Refining a Minibinder Against a SET Domain Protein from Nitrospira

The target is a SET domain-containing protein from the bacterium Nitrospira, and the sequence used here may represent just one domain of it. The site is a surface of strands and loops, with a few helical residues, that mixes hydrophobic and charged side chains.

Target sequence: MEVKTSVIEGRGLYTKVPLRPRQKIGEYEGERISQREGRRRAKIQKWIAIVEVNNGKSIDGAEETTGFRFINHSCTPNTFMRIIGERAEFYALHPIKAGTELTLDYGDSHHNGELACTCGSRKCRKFL

The binder is a helical miniprotein of 84 residues that ends in a loop-like tail.

Starting binder sequence: NRERERIYRREKRAIRGMSDAEVRALGERVKRTGDEERPFDAVDFASSVLQELADSDDPADARLRRKVRRLFLIATGQEDAALR

Modelled complex:
Amino acid sequence: MEVKTSVIEGRGLYTKVPLRPRQKIGEYEGERISQREGRRRAKIQKWIAIVEVNNGKSIDGAEETTGFRFINHSCTPNTFMRIIGERAEFYALHPIKAGTELTLDYGDSHHNGELACTCGSRKCRKFL
Amino acid sequence: NRERERIYRREKRAIRGMSDAEVRALGERVKRTGDEERPFDAVDFASSVLQELADSDDPADARLRRKVRRLFLIATGQEDAALR
């Protein structure tokens, strides 16, 4: 996988190889912290890299090197994240060609509908 | 496979008739129990439906896609993951 300039926003995560449907792409790595600590950090970080997992825990990916902290939102994503216990795993939703930017539906983001979505999808929700 | 298609068609019809509260309750049950009491993988079902309906202009399909998206986010634990 490779991080480079995105057509969606800023930098994005790209696959170097084709991916098959439901293929595991990787896991979100980072500092294991409490959910409370994660929410405190999310209020002050300009570029939030916090994933909340189960059991009152979060993962702070500010220093991770796998590139998943750069995955951009799309209203028609090509990946999904599965929270299993205290882990966050990424999977392909459908076939993905090599060189494609990986995208995720962020769900109910930290932005509370206040950030304009720039994903370009035909059925874009327009706000995150 | 014809049985999988029949099962998925039945589940789509059921979800079309659900309230948002019923969809949420279903997602929480799938999250808690997995697919142990279901004849199919709920995540596979949801992702298949979302892909099928991605470009539909039909308002009924838009409502179904919204409900299935909510089910998918809850069942996978993504609803409160808050990546950004």
């Amino acid at each position: 996988m490779e991080v480079k300039t995105s057509v969606i926003e800023g930098r994005g995560l790209y696959t170097k190889v084709p991916l098959r449907p439901r293929q595991k792409i990787g896991e979100y790595e980072g500092e294991r912290i409490s959910q409370r600590e994660g929410r405190r950090r999310a209020k002050i970080q300009k570029w939030i890299a916090i994933v909340e997992v189960n059991n009152g825990k979060s993962i702070d990916g500010a220093e991770e090197t796998t590139g998943f902290r750069f995955i951009n939102h799309s209203c028609t994503p090509n990946t999904f994240m599965r929270i299993i216990g205290e882990r966050a795993e990424f999977y392909a939703l459908h076939p993905i060609k090599a060189g494609t930017e990986l995208t995720l539906d962020y769900g109910d983001s930290h932005h509370n509908g206040e950030l304009a979505c720039t994903c370009g999808s035909r059925k874009c929700r327009k706000f995150l | 496979n014809r049985e999988r298609e029949r099962i998925y068609r039945r589940e789509k019809r059921a979800i079309r008739g659900m309230s948002d509260a019923e969809v949420r309750a279903l997602g929480e049950r799938v999250k808690r129990t997995g697919d142990e009491e279901r004849p199919f993988d709920a995540v596979d079902f949801a992702s298949s439906v979302l892909q099928e309906l991605a470009d539909s202009d039909d308002p009924a399909d838009a409502r179904l896609r919204r409900k299935v998206r909510r089910l998918f986010l809850i069942a996978t634990g993504q609803e409160d993951a808050a990546l950004r």

All structures and binding effects described here come from prediction, and none has been measured at the bench.

At the start, the binder's third and fourth helices lie against the target. Binder V43, F72 and T76 rest on target F80, while binder D41, R69 and R70 form salt bridges with target R22, D105 and D108, respectively. The tail reaches target E52, Y106 and H110. Each round makes one or two substitutions in the working design, the best binder so far, and is judged against it.

Round 1 tests L83Y, which leaves predicted affinity essentially unchanged. The leucine, in the binder's tail, lies against target Y28 and V51. Tyrosine keeps both, extends to target M81, F90, L104 and Y106, and hydrogen-bonds to the backbone of target F68. An aromatic ring is a natural partner for such hydrophobic neighbors, yet the added contacts bring no clear gain, for reasons they do not reveal. The starting binder remains the working design.

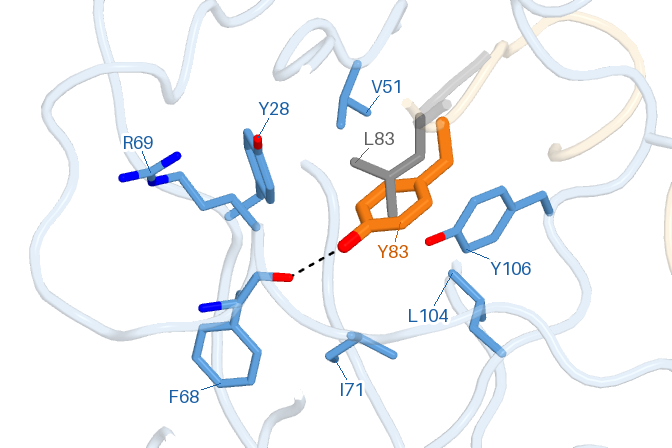
L83Y near target Y28, V51, F68 and Y106, with the old side chain gray, the new one orange and target residues blue. Each close-up shows one of several predicted models, with close polar atoms joined by dashes; the text counts only contacts that most of the models share.

Round 2 makes S47A, and the design ranks far better. The serine, in the binder's third helix, only grazes target L93, and alanine likewise just brushes L93 and R22. The larger changes occur elsewhere. Target R22 gives up its salt bridge with binder D41 and hydrogen-bonds to binder S48, binder R65 bonds to the backbone of target C75, and binder T76 settles against target R82. Alanine favors helices and has no hydroxyl needing a partner, so it may let this helix sit more comfortably beside the target's leucine. S47A enters the working design.

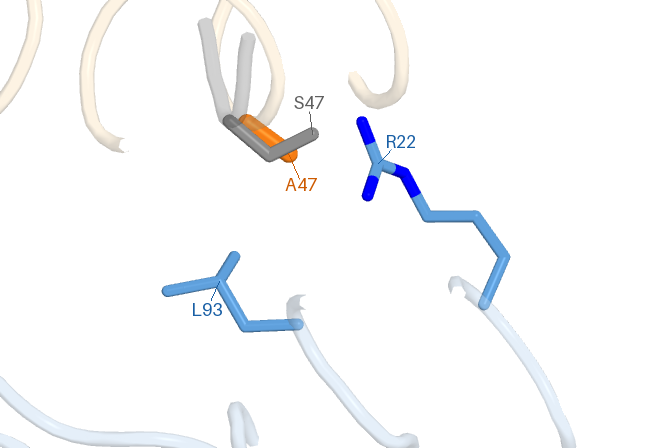
S47A beside target R22 and L93.

Round 3 combines A47G with T76A, and predicted affinity is much lower. Glycine retains only a faint contact with target L93, and the bond from binder S48 to target R22 disappears. In the fourth helix, A76 keeps the backbone hydrogen bond to target I83 but no longer leans on target R82. Both substitutions remove side-chain surface, and glycine also tends to loosen a helix. Either could be responsible, and neither is kept.

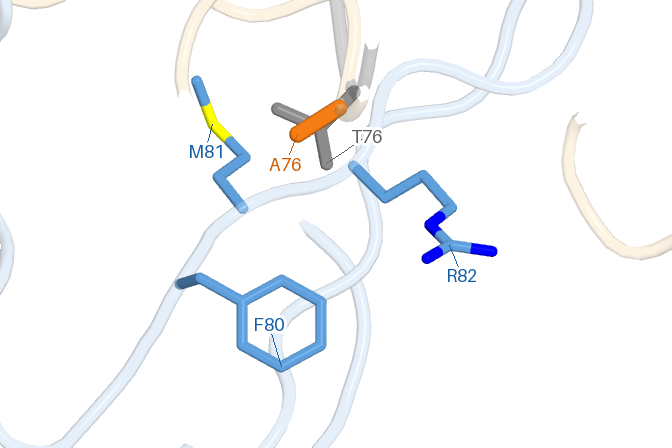
T76A with target F80, M81 and R82.

In round 4, A82G is predicted to be harmless, though no real help. This tail alanine rests on target H110 and hydrogen-bonds to it through the backbone. Glycine only skims target I50 and H110, while neighboring binder L83 picks up target F90. The alanine's methyl group evidently contributes little, or its loss is offset nearby. The working design keeps A82.

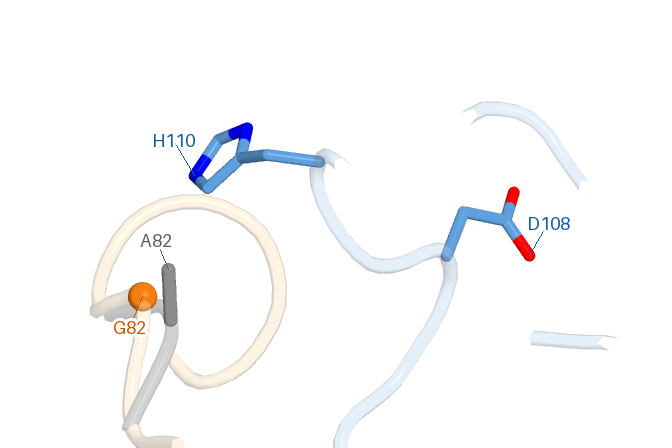
A82G near target D108 and H110.

Round 5 tries T76I, which is predicted to weaken binding greatly. Isoleucine preserves the backbone bond to target I83 and the contact with R82, and adds contact with target F80. However, binder Q78 loses its hydrogen bond to the backbone of target M81 and forms one with that of D105. Isoleucine branches like threonine but is larger and lacks the hydroxyl, so it may fit poorly where the binder's backbone comes so close to a target strand. T76 stays.

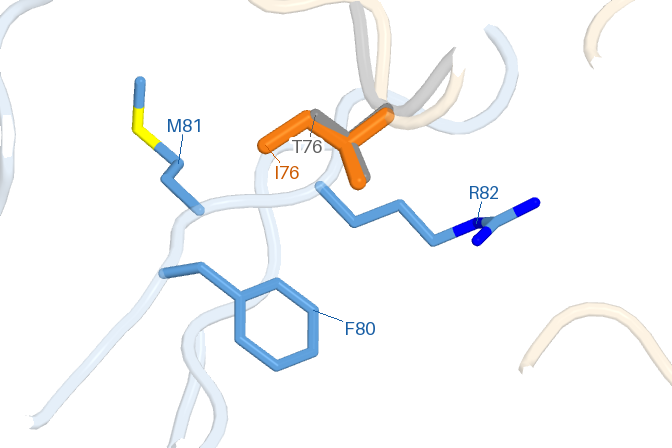
T76I beside target F80, M81 and R82.

With A47D in round 6, the design ranks far worse. Aspartate presses on target L93, which alanine only brushed. The interactions that arrived with S47A, from binder S48, R65 and T76, all vanish, and binder D41 pairs with target R22 again. A carboxylate is costly to shield from water against a leucine, which may drive the binder back toward its starting arrangement. The substitution is rejected.

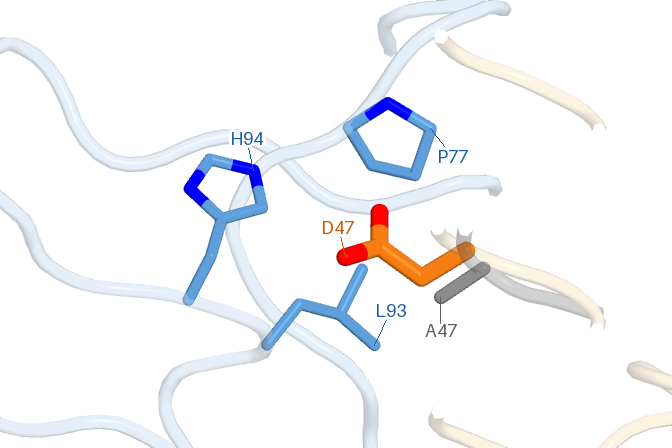
A47D near target P77, L93 and H94, with the old binder superimposed on the new pose.

Round 7 introduces T76Y, and predicted affinity falls sharply. Like isoleucine, tyrosine touches target F80 and R82 and keeps the backbone bond to I83. The binder's third helix rearranges its contacts: V43 and D44 now lie against target R22, while S48 loses its bond to that arginine and Q51 leaves target H94. The two larger residues tried at position 76 both fare badly, which suggests that extra bulk here disturbs the surrounding fit. The working design is unchanged.

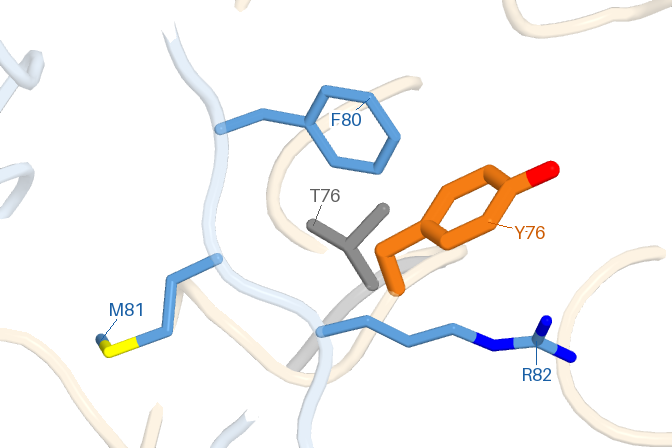
T76Y with target F80, M81 and R82.

Round 8 tests A47E, which is predicted to be very harmful. Glutamate makes only glancing contact with target L93 and H94, and forms no salt bridge with nearby target R22. That arginine again switches from binder S48 to D41. Binder Q51 also parts from target H94, and binder D57 from target R122. As with aspartate, the likely problem is a larger, charged group with no partner to compensate for it. A47 is retained.

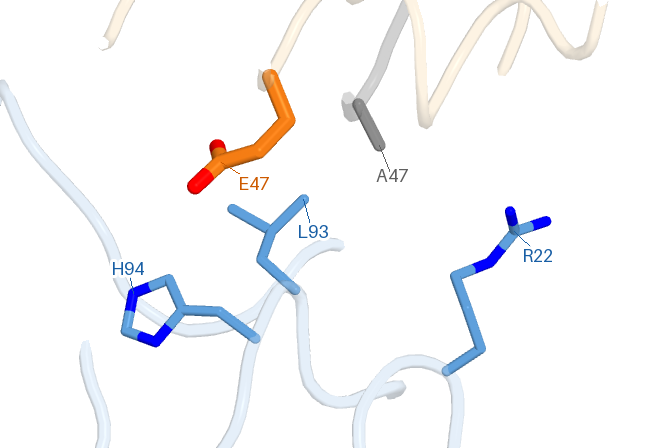
A47E among target R22, L93 and H94.

Round 9 pairs D80R with L83R, and the design ranks better. Binder D80 had only a slight contact with target E52, another acid. Arginine in its place forms a salt bridge with target D108, and binder E79 gains a backbone hydrogen bond to the same residue. R83 gives up the leucine's contacts with target Y28 and V51 and lightly touches target I48 and I50. A more positive tail plausibly suits this acidic part of the target, although the gain cannot be divided between the two substitutions. Both are carried forward.

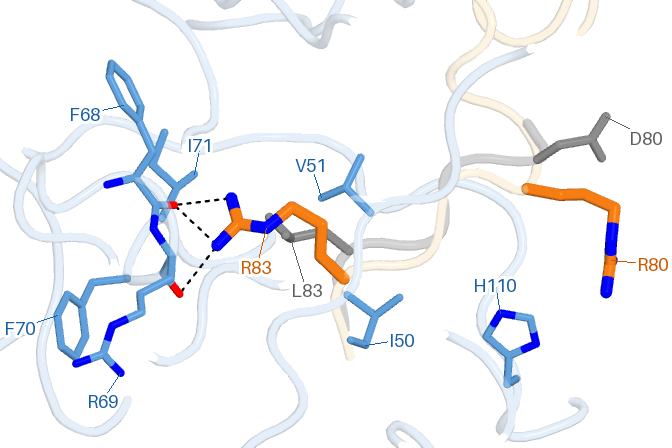
L83R and D80R, with target residues including I50, V51, F70 and H110.

In round 10, R69E is predicted to weaken binding severely. Binder R69, in the fourth helix, forms a salt bridge with target D105 and lies against target R125 despite their like charges. Glutamate holds no lasting contact with either. The bridge from binder R70 to target D108 also breaks, as does the bond from binder R65 to target C75. The acidic D105 and D108 appear to matter more here than R125, so reversing the charge probably turns attraction into repulsion. R69 stays.

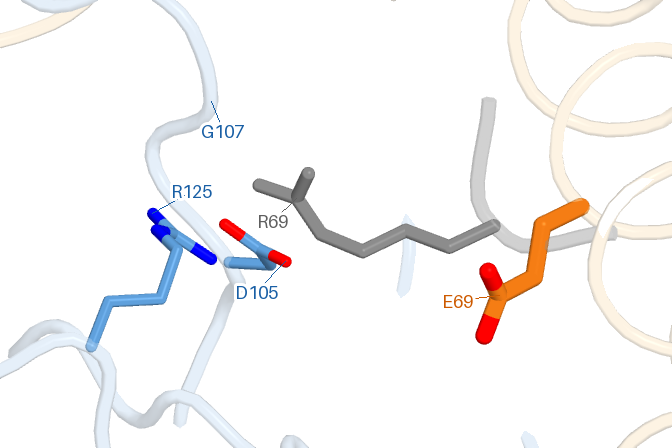
R69E near target D105, G107 and R125.

Round 11 makes A47M, and the result ranks far worse. Methionine contacts target R22, F80 and L93 more fully than alanine does, but binder D44, Q51 and R65 lose their holds on target R22, H94 and C75, respectively. Since methionine is uncharged, charge alone cannot account for the pattern at position 47. A larger side chain seems to act as a wedge, gaining contacts of its own at its neighbors' expense. The working design keeps alanine.

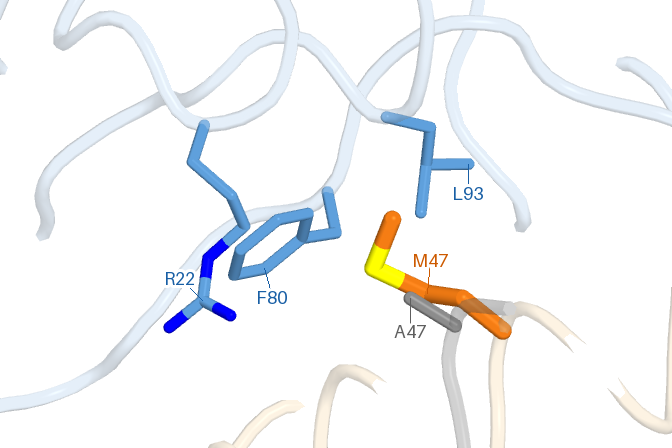
A47M against target R22, F80 and L93.

Round 12 combines K31Y with S56A, and predicted affinity is lower. K31, in the binder's second helix, scarcely reaches target N54, whereas tyrosine hydrogen-bonds to it and lies against it and target I83. Loop residue S56 is only just in reach of target R122 and K123, whereas alanine bonds to K123 through its backbone. Meanwhile binder L73 leaves target G107, and binder E79 and R80 lose their bonds to target D108, which pairs with binder R69. These losses may outweigh the gains at the edges, but neither substitution can be singled out. Both are dropped.

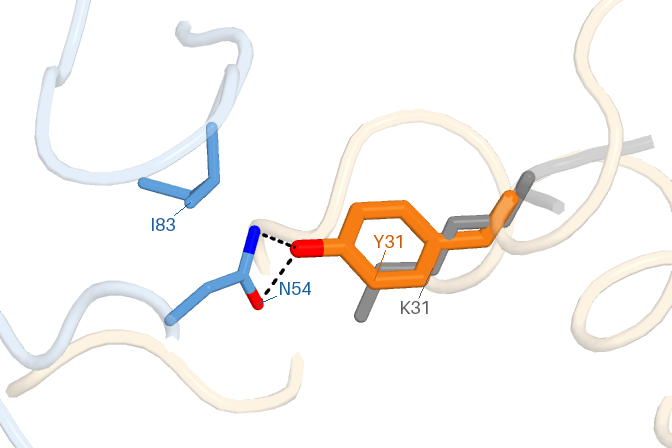
K31Y beside target N54 and I83.

Round 13 tests A82M, which is predicted to strengthen binding. In the working design, A82 makes only slight contact with target I50 and H110. Methionine reaches target M81, L104 and Y106, while binder Q78 and R84 gain hydrogen bonds to the backbone of target D105 and I71, respectively. A long, flexible, nonpolar side chain suits this hydrophobic cluster and probably anchors the tail. That would also explain why glycine made little difference, since alanine was already too short to fill the space. A82M joins the working design.

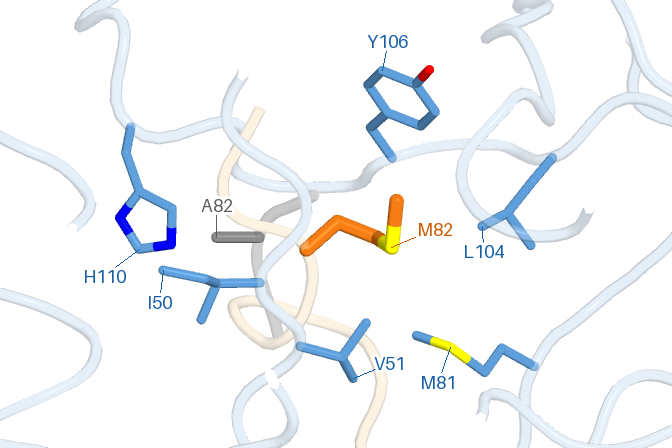
A82M with target residues including M81, L104, Y106 and H110.

In round 14, R69S and R83H together rank worse. Serine loses the arginine's contacts with target D105 and R125, and the bridge from binder R70 to target D108 goes too, echoing R69E. Binder R83 by now lies along target R39, I50, E52 and H110, with a salt bridge to E52. Histidine keeps much of this and moves from the like-charged R39 to target A42, but offers E52 a hydrogen bond in place of the bridge. Binder M82 also slips off target L104. Losing positive charge near the target's acids is a plausible cause, though each substitution's share is unknown. Neither is adopted.

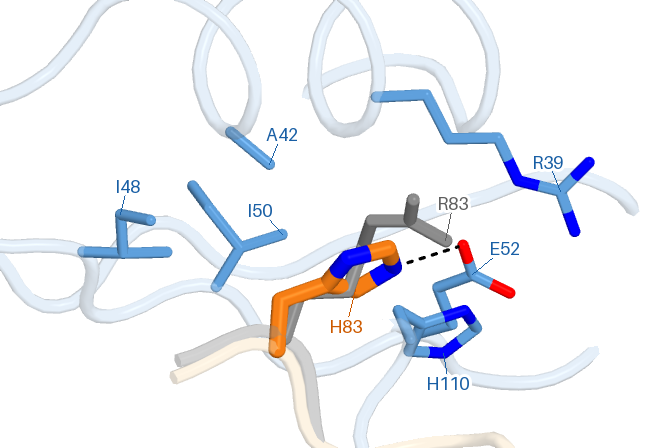
R83H among target residues including R39, I50, E52 and H110.

Round 15 tries R80A, which is predicted to be harmful. The arginine bridges to target D108, rests on target H110 and bonds to it through the backbone. Alanine does none of this and merely grazes target E52. Binder R69 picks up D108, but binder L73 and Q51 lose target G107 and H94. This single substitution supports the view that the arginine at position 80 contributes in its own right, and R80 is kept.

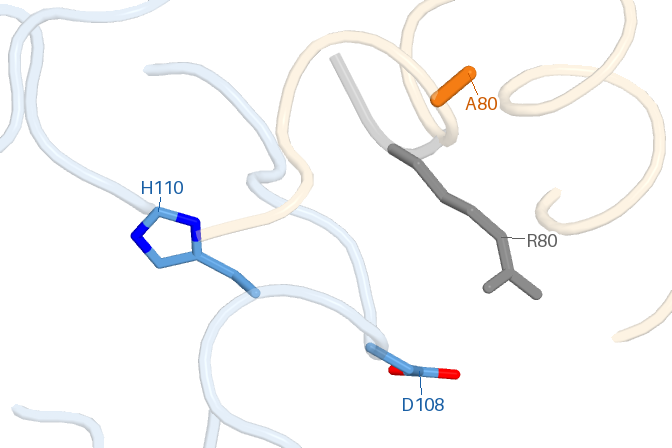
R80A near target D108 and H110.

With K31Q in round 16, predicted affinity is lower. Where lysine had a marginal contact with target N54, glutamine hydrogen-bonds to the backbone of target I83. Yet binder L73 leaves target G107 and binder E79 loses its backbone bond to target D108, as happened in the round containing K31Y. A new attachment at position 31 may pull the binder away from better contacts, or the lysine's charge may matter; the contacts do not settle which. K31 stays.

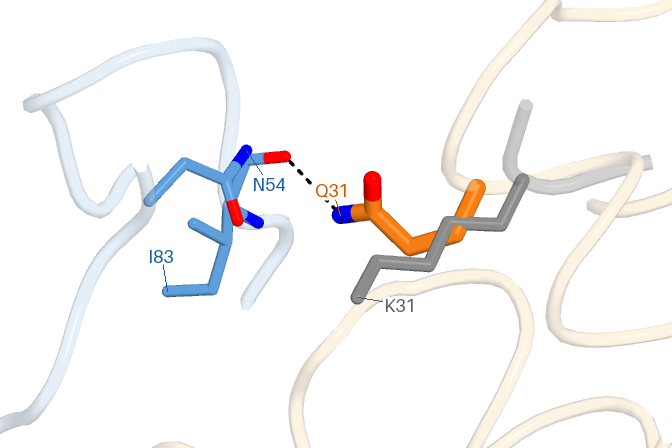
K31Q beside target N54 and I83.

The best design overall is the one from round 13, carrying S47A, D80R, A82M and L83R. It ranks far better than the starting binder, and its interface is predicted with confidence.

Final binder sequence: NRERERIYRREKRAIRGMSDAEVRALGERVKRTGDEERPFDAVDFAASVLQELADSDDPADARLRRKVRRLFLIATGQERAMRR

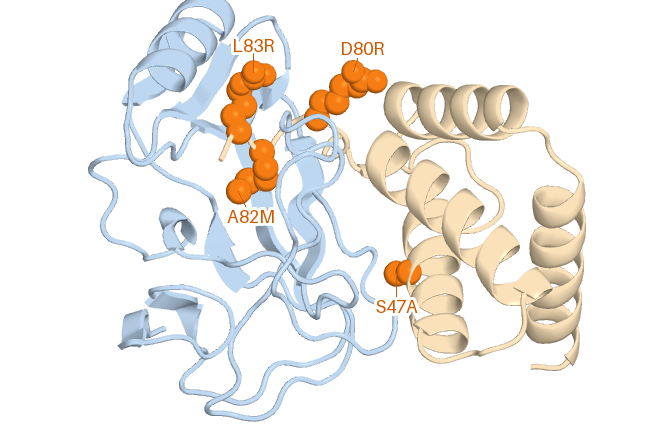
The whole final complex, with the target pale blue, the binder pale orange and the side chains that differ from the start as orange spheres.

Against this target, the predictions favor a close fit of the third and fourth helices over target F80 and L93. Binder V43 and F72 supply hydrophobic contact, position 47 does best as alanine, and position 76 as threonine, with its backbone bonded to target I83. Around this center, binder D44 and S48 hold target R22, and binder D55 and D57 meet the basic loop at target R122 and K123.

The predictions also favor arginines facing the target's acids: binder R69 for D105, R70 and R80 for D108 and, less certainly, R83 for E52. Position 82 benefits from a long nonpolar side chain such as methionine that reaches target M81, L104 and Y106, while binder R84 ties the end of the tail to the target through hydrogen bonds. They disfavor acidic or bulky residues at position 47, larger residues at 76, loss of the arginine at 69 or 80, and replacement of K31. A substitution that gains contacts of its own often ranks worse when it displaces those of its neighbors.